# Mutating a minibinder against Nocardioides Lsr2

The starting design was a helical minibinder of 67 residues that laid its third helix against loops and a strand of Lsr2 from Nocardioides.

Starting design: SLELKMKVLKEAAKKLREAGIPVDEKELMRIVTEVIKRHPEIDSVDDLASKVATTYAKRYMYRAAAQ

Target: MSGRRFDHGELNIPGRLKNLDREIDRHLAEQAREGRKQARLDIAQRKADREAEKAAEAARVKFTAADLADAIAVRDRWGWHRVARVSAKSVTVETAYSWTERIPLANVLEAKP

Backbone model:
Amino acid sequence: MSGRRFDHGELNIPGRLKNLDREIDRHLAEQAREGRKQARLDIAQRKADREAEKAAEAARVKFTAADLADAIAVRDRWGWHRVARVSAKSVTVETAYSWTERIPLANVLEAKP
Amino acid sequence: SLELKMKVLKEAAKKLREAGIPVDEKELMRIVTEVIKRHPEIDSVDDLASKVATTYAKRYMYRAAAQ
Repeated sequence: MSGRRFDHGELNIPGRLKNLDREIDRHLAEQAREGRKQARLDIAQRKADREAEKAAEAARVKFTAADLADAIAVRDRWGWHRVARVSAKSVTVETAYSWTERIPLANVLEAKP
Repeated sequence: SLELKMKVLKEAAKKLREAGIPVDEKELMRIVTEVIKRHPEIDSVDDLASKVATTYAKRYMYRAAAQ
């Protein structure tokens, strides 16, 4: 049986408990403030990233139907596709199946003659 | 929207069935949701359905080859 005894050298134990409670409350408040600060920084960074991506896409020169007239393949974000035909607004590409897919000209990143 | 998803599901299922590929509608709906999310620039039902059908068929063929 452990014989822990109170330390009678501490004359104001209720005051020490109040001080400890204040310390805990202050620490929790600091954690919450740090969390809110980090969330604001994350939101600001995501917004900055979106604006930069939007500006880069707006500045990117888009292919026209004439640019793709002789292309045998085009690349979008998802890979390379064999060209079946070119329209004013889109490229129709082959699939391994009985249907084709259409890719908007704005989504074409690269073309291969 | 649910209306877009249902229209895309119907058209993708049609393409797959015409190609002789059996359709699990629960799995196809999961792929419809995924494709719509990946392609916010596409609002044509037929264009989305073609991408959905292609995705489903690739996964179906992969599972068949692995057996």

All structures and binding effects described here were computed, not measured.

Binder Lys15, from helix 1, joined Ala53 and Ala57 of helix 3 around target Trp99, while binder Thr54, Ala57 and Lys58 lay against target Tyr97. Binder Ser50 and Thr54 hydrogen-bonded to the target stretch from Trp99 to Glu101. Binder Asp47 and Lys51 formed salt bridges with target Arg102 and Glu101, respectively. At helix 2 and the following loop, binder Arg38 and His39 met target Trp78, and binder Glu41 hydrogen-bonded to target Asn107.

Each variant was built on and compared with the best design so far, called the reference.

## p.Lys51Arg

The p.Lys51Arg variant was predicted to bind the target more tightly. In helix 3, the lysine had formed a salt bridge with target Glu101. Arginine instead rested against Glu101 and hydrogen-bonded to the backbone of target Arg102. Its longer reach and broad guanidinium group may have suited this strand better. The variant became the reference.

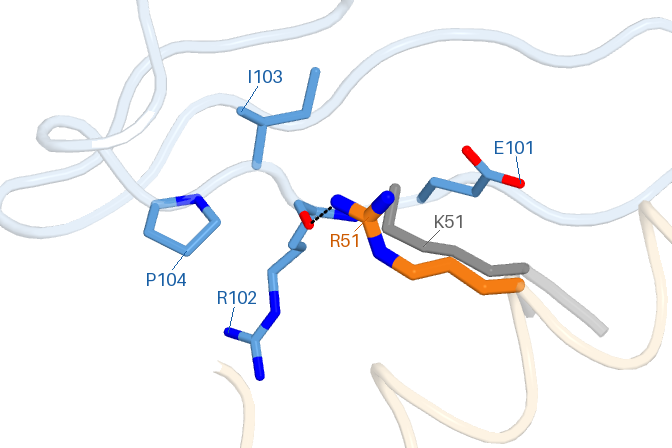
Binder p.Lys51Arg, with the old side chain in gray, the new one in orange, and target Glu101, Arg102, Ile103 and Pro104 in blue. These views use one predicted model apiece and draw its polar contacts as dashes; the discussion ignores those that don't recur across predictions.

## p.Lys58Gln

With p.Lys58Gln, the binder's modelled hold on the target was about unchanged. Both residues lay against target Tyr97 from helix 3 and hydrogen-bonded to it through their backbone, so the positive charge appeared dispensable. The reference kept Lys58.

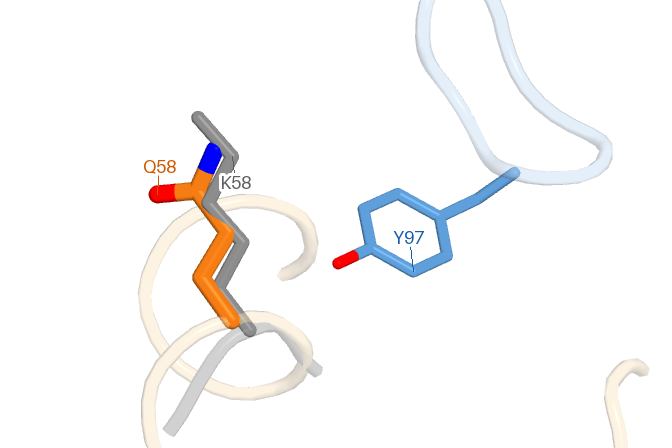
Binder p.Lys58Gln beside target Tyr97.

## p.Lys15Ala

Once the binder acquired p.Lys15Ala, the complex was expected to be far less stable. The lysine had reached from helix 1 to target Trp99, whereas the alanine variant could not be placed reliably on the target. Lysine's methylene chain can cover part of an indole ring, and a methyl group was probably too short to do so. The mutation was dropped.

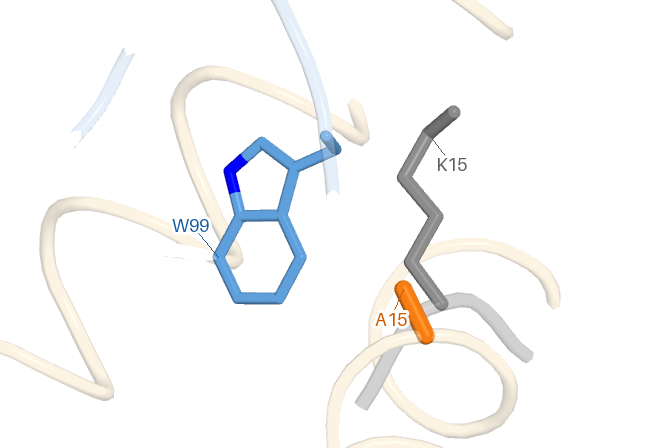
Binder p.Lys15Ala beside target Trp99.

## p.Asp47Asn + p.Ser50Asn

For p.Asp47Asn + p.Ser50Asn, the prediction was much looser binding. In helix 3, Asn47 stayed against target Arg102 but traded the salt bridge for a hydrogen bond to its backbone. Binder Asn50 kept serine's hydrogen bonds to target Trp99 and Thr100, and leaned on those residues instead of Glu101.

Farther along the helix, binder Thr54 came away from target Tyr97, binder Ala57 left target Trp99, and binder Lys58 lost its backbone bond to Tyr97. The missing charge, the added bulk or both could have been responsible. Neither mutation was kept.

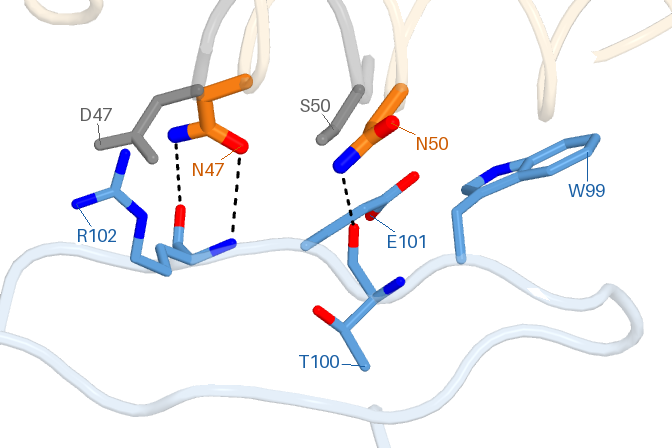
Binder p.Asp47Asn + p.Ser50Asn with target Trp99, Thr100, Glu101 and Arg102.

## p.Ala53Asp

With p.Ala53Asp, the predicted hold loosened sharply. The alanine in helix 3 had sat against target Trp99, and no dependable arrangement emerged with aspartate. A carboxylate is costly to strip of water and probably fitted poorly so close to the ring. Ala53 stayed.

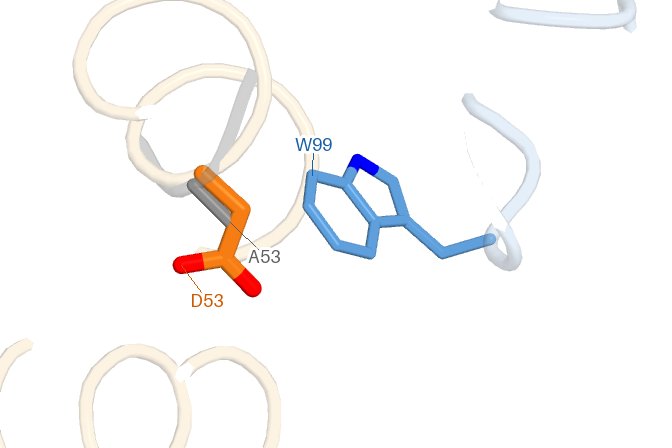
Binder p.Ala53Asp, laid onto the earlier design's pose, beside target Trp99.

## p.Ala57Leu + p.Lys58Arg

Given p.Ala57Leu + p.Lys58Arg, the complex was computed to be far less stable. Binder Ala57 had touched target Tyr97 and Trp99, with binder Lys58 alongside Tyr97. The variant's position on the target was uncertain. Crowding of the aromatic rings by leucine was plausible, although this pair alone could not separate the two mutations. Both were discarded.

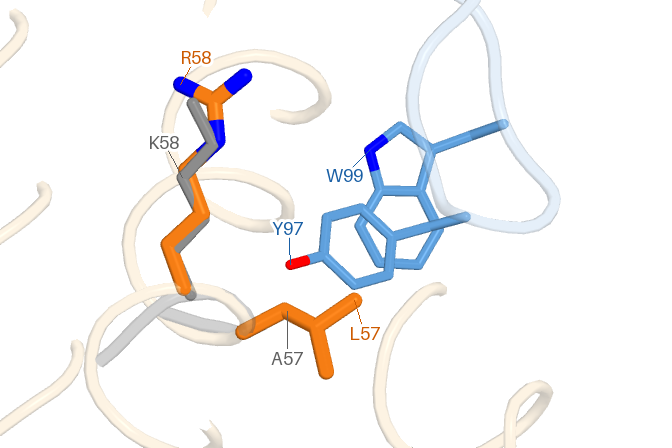
Binder p.Ala57Leu + p.Lys58Arg, laid onto the earlier design's pose, with target Tyr97 and Trp99.

## p.Lys15Ile + p.Ala53Met

The p.Lys15Ile + p.Ala53Met variant was predicted to bind much more loosely. Both original residues had bordered target Trp99, and their replacement left no trustworthy model of the complex. Extra hydrophobic surface was apparently no substitute for shape, whether the trouble lay in the branched isoleucine or the long methionine. The reference stood.

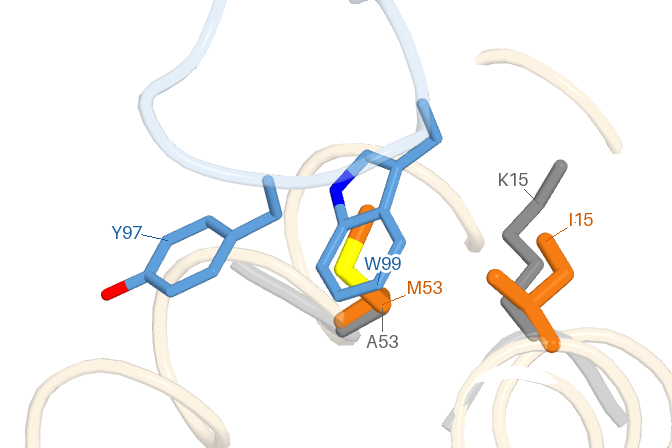
Binder p.Lys15Ile + p.Ala53Met, laid onto the earlier design's pose, with target Tyr97 and Trp99.

## p.Ala53Phe

With p.Ala53Phe, the modelled hold weakened greatly. Phenylalanine can stack with tryptophan, but where alanine had met target Trp99, it left the binder without a clear placement. Together with the aspartate result, this suggested room for little more than a methyl group. Alanine was retained.

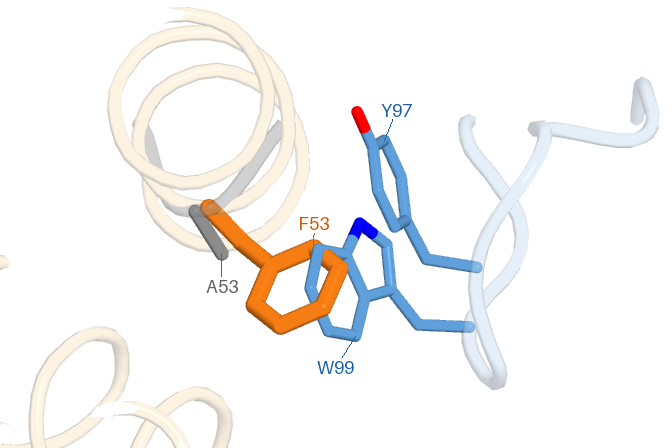
Binder p.Ala53Phe, laid onto the earlier design's pose, with target Tyr97 and Trp99.

## p.Lys15Arg

When the binder took on p.Lys15Arg, the complex was expected to be much less stable. Arginine preserved the charge of the lysine that had lain on target Trp99, yet the variant could not be positioned with confidence. Charge alone therefore seemed insufficient, and lysine's slender shape may have mattered. Lys15 remained.

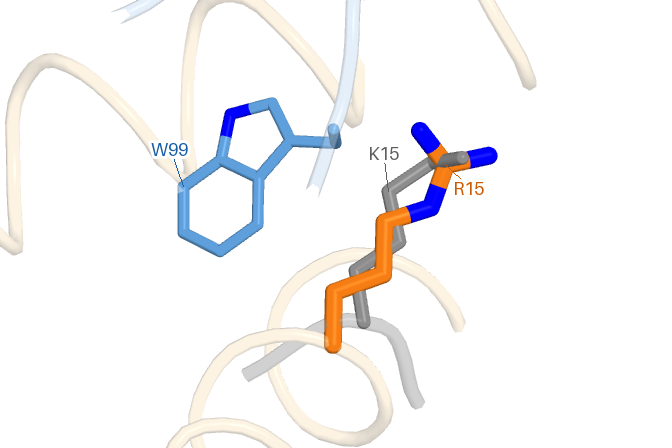
Binder p.Lys15Arg beside target Trp99.

## p.His39Asp + p.Thr55Glu

For p.His39Asp + p.Thr55Glu, the prediction was tighter binding. In the binder loop, His39 had rested on target Trp78. Asp39 kept that contact, hydrogen-bonded to the tryptophan and formed a salt bridge with target Arg77. In helix 3, Glu55 also reached Trp78, whereas Thr55 had made no lasting contact.

Binder Glu34 and Val35 now met target Trp78 too, and binder Ile42 met target Pro104. The hydrogen bonds from binder Glu41 to target Asn107 and from binder Arg51 to the target Arg102 backbone disappeared. Fuller coverage of Trp78 may have explained the gain, but neither mutation could be credited alone. Both entered the reference.

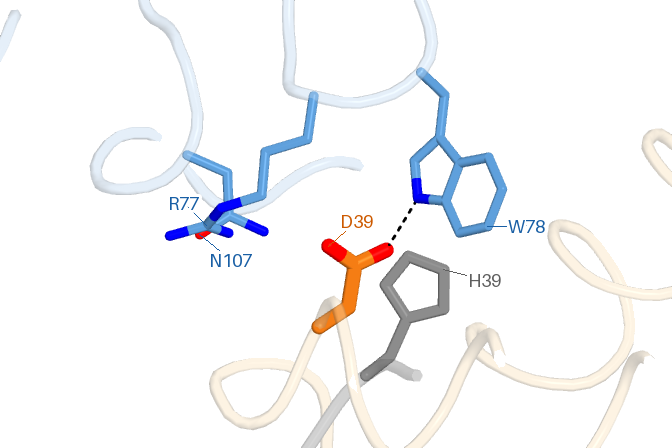
Binder p.His39Asp with target Arg77, Trp78 and Asn107.

## p.Asp39Ala

With p.Asp39Ala, the predicted hold tightened. Alanine gave up the salt bridge to target Arg77 and the hydrogen bond to target Trp78, but still sat against the ring. Binder Arg38 settled against Arg77, and binder Glu41 regained its bond to target Asn107. Binder Glu34 and Glu55 left Trp78, and binder Ile42 left target Pro104.

Aspartate's polar contacts had apparently been unnecessary. A small nonpolar residue may have cost less to bury and let its neighbours fit better. This variant became the reference.

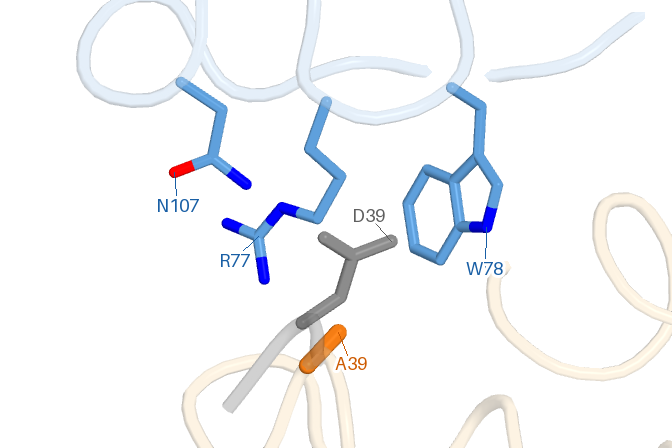
Binder p.Asp39Ala with target Arg77, Trp78 and Asn107.

## p.Ala39His + p.Arg51Lys

After p.Ala39His + p.Arg51Lys restored two starting residues, the complex was computed to be far less stable. Binder His39 still touched target Trp78. Binder Arg51 had by now both formed a salt bridge with target Glu101 and leaned on Trp78, and lysine kept only the contacts with Glu101. Binder Val35 also lost Trp78, and binder Arg38 lost its hydrogen bonds to target Arg77. The fit around this target loop seemed to suffer, through either reversion or both. Ala39 and Arg51 stayed in the reference.

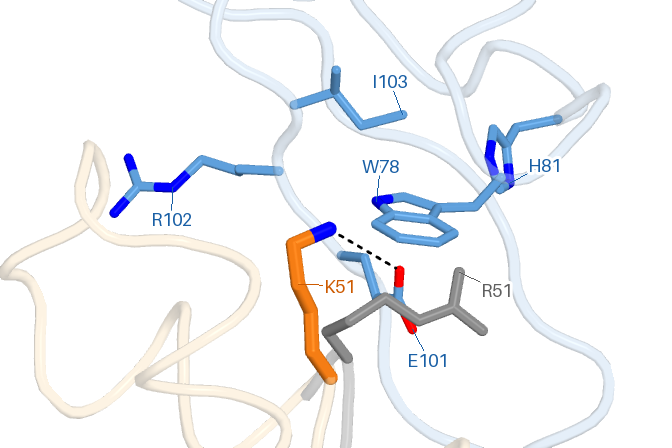
Binder p.Arg51Lys with target Trp78, His81, Glu101, Arg102 and Ile103.

## p.Arg38Asn

The p.Arg38Asn variant was predicted to bind far more loosely. From helix 2, arginine had lain along target Arg77 and Trp78 and hydrogen-bonded to the Arg77 backbone. Asparagine preserved only the bond from its own backbone to Arg77, and binder Val35 lost contact with Trp78. The shorter side chain probably could not span this loop, and it was not adopted.

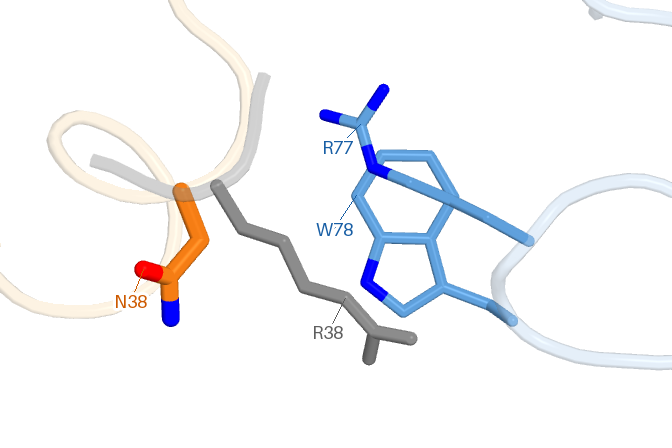
Binder p.Arg38Asn with target Arg77 and Trp78.

## p.Lys58Arg

With p.Lys58Arg alone, the modelled hold stayed about the same. Lysine had only grazed target Tyr97 in this reference. Arginine made a backbone hydrogen bond to it, and binder Thr54 moved against the same ring, without clear benefit. As with glutamine, the side chain here seemed to matter little. Lys58 was kept.

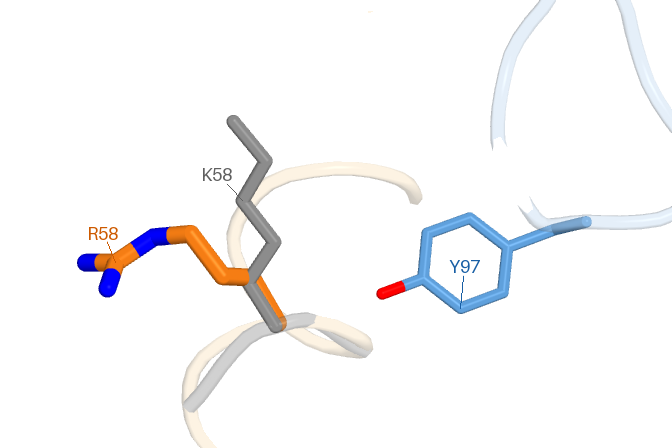
Binder p.Lys58Arg beside target Tyr97.

## p.Lys15Ala, revisited

When the current reference acquired p.Lys15Ala, the complex was expected to be far less stable. This time the binder could be placed, and alanine scarcely reached target Trp99. Binder Arg51 switched its salt bridge from target Glu101 to Asp76, binder Ser50 lost its bond to target Thr100, and binder Val35 left target Trp78. A new contact between binder Thr54 and target Tyr97 did not compensate. The lysine appeared to help seat the wider interface and was retained.

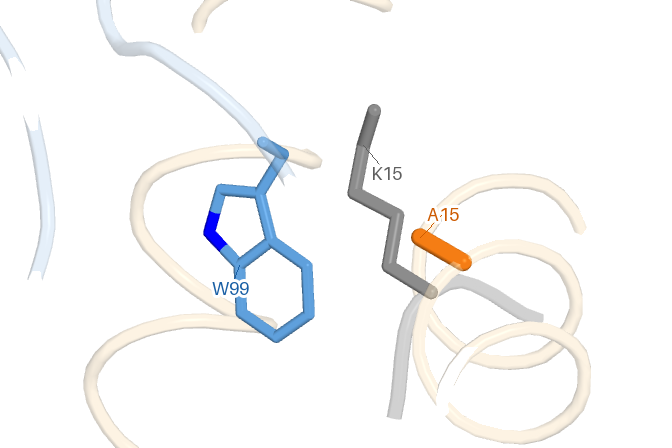
Binder p.Lys15Ala next to target Trp99.

## p.Ala57Tyr

For p.Ala57Tyr, the prediction was much weaker binding. Alanine had nestled against target Tyr97 and Trp99, but the tyrosine variant gave no reliable binding geometry. Another aromatic ring probably kept helix 3 from approaching the target loop. The mutation was set aside.

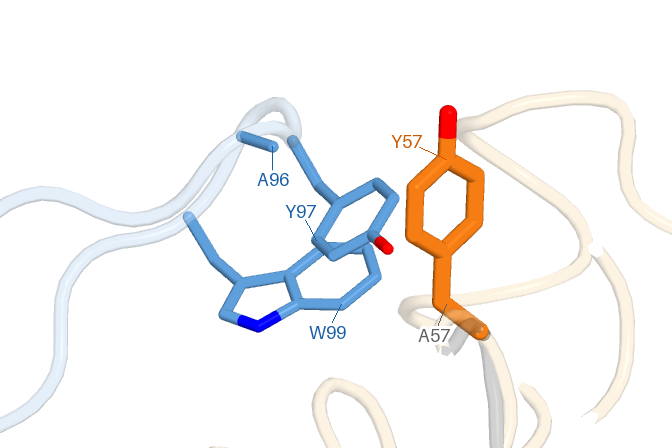
Binder p.Ala57Tyr, laid onto the earlier design's pose, with target Ala96, Tyr97 and Trp99.

## p.Ile42Thr + p.Asp47Tyr

With p.Ile42Thr + p.Asp47Tyr, the predicted hold loosened. Binder loop position 42 only brushed target Asn107 with either residue. Binder Tyr47 gave up aspartate's salt bridge with target Arg102, hydrogen-bonded to target Asp76 and lay against target Trp78, Ile103, Pro104 and Asn107.

Binder Asp46 took over the salt bridge and binder Thr54 met target Tyr97, but binder Ser50 lost its hydrogen bonds to target Trp99 and Thr100. That loss may have outweighed the new contacts, though neither mutation was tested alone. The reference was unchanged.

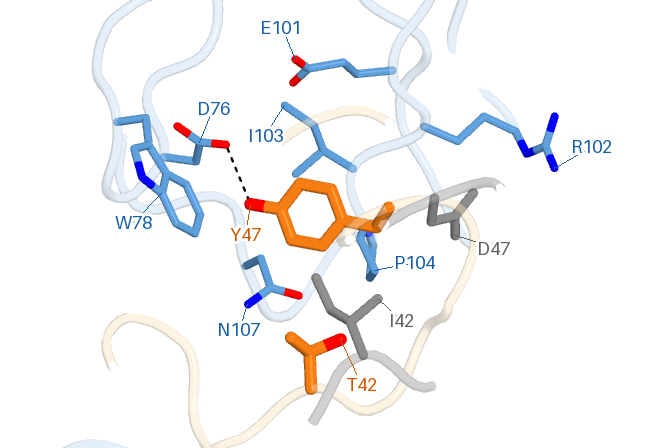
Binder p.Ile42Thr + p.Asp47Tyr with target residues including Asp76, Trp78, Arg102 and Asn107.

## p.Ala57Leu

Given p.Ala57Leu alone, the complex was computed to be far less stable. Replacing the alanine beside target Tyr97 and Trp99 again left the binder's placement unresolved, consistent with crowding. Leucine was thus enough to account for the earlier result with p.Lys58Arg, although the reference had since changed. Ala57 remained.

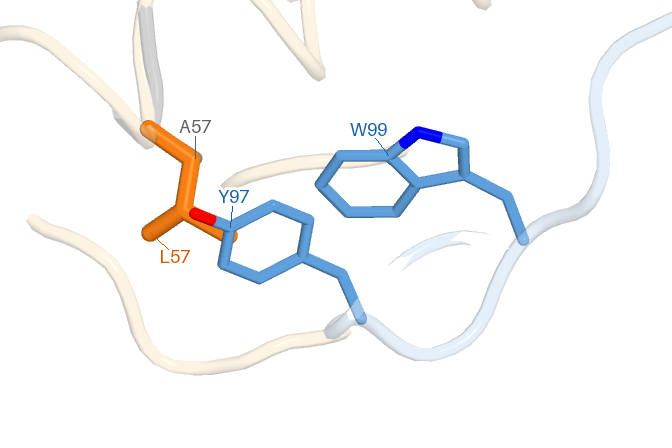
Binder p.Ala57Leu, laid onto the earlier design's pose, with target Tyr97 and Trp99.

## p.Ala19Gln + p.Glu55Pro

The p.Ala19Gln + p.Glu55Pro variant was predicted to bind much more loosely. Binder Ala19, in helix 1, had only skimmed target Ser98 and Trp99, and binder Glu55 had no steady partner on the target. The variant could not be placed reliably, so contacts did not explain the result. Proline may have distorted helix 3, or glutamine may have crowded the target loop. Neither was carried forward.

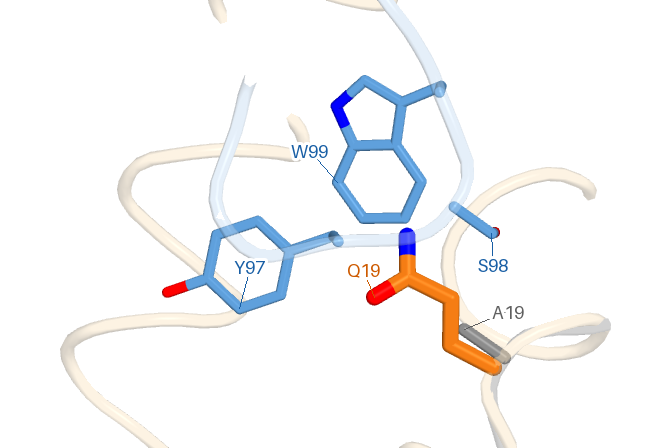
Binder p.Ala19Gln, laid onto the earlier design's pose, with target Tyr97, Ser98 and Trp99.

## The final design

The best design was the reference established by p.Asp39Ala. It differed from the start by p.His39Ala + p.Lys51Arg + p.Thr55Glu and was predicted to bind far more tightly, with a confidently modelled interface.

Final design: SLELKMKVLKEAAKKLREAGIPVDEKELMRIVTEVIKRAPEIDSVDDLASRVATEYAKRYMYRAAAQ

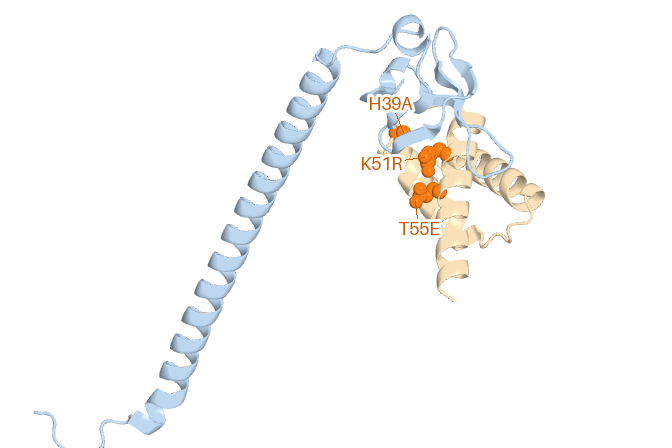
The whole final complex, with the target in pale blue, the binder in pale orange and the side chains that differ from the start as orange spheres.

## What the target wanted from a binder

Around target Tyr97 and Trp99, the predictions favored a close fit, with lysine at binder position 15 and alanines at 53 and 57. Along target Trp99 to Arg102, they favored keeping the binder's small hydrogen-bonding Ser50 and Thr54 and its acidic Asp47. That evidence was less direct, since positions 47 and 50 changed only in double mutants and 54 never changed.

Around target Arg77 and Trp78, they favored a long arginine at binder position 38, a small alanine at 39, and an arginine at 51 that reached both target Trp78 and Glu101. Binder Val35 and Glu41 added nonpolar and polar contacts there. Binder position 58 tolerated other long polar residues, and Glu55 was never shown to help by itself.

The predictions argued against enlarging binder Ala53 or Ala57, shortening Arg38, or replacing Lys15 even with arginine, and less certainly against proline within helix 3. Overall, they favored side chains that fitted closely around the two target tryptophans over those that simply added bulk or contacts.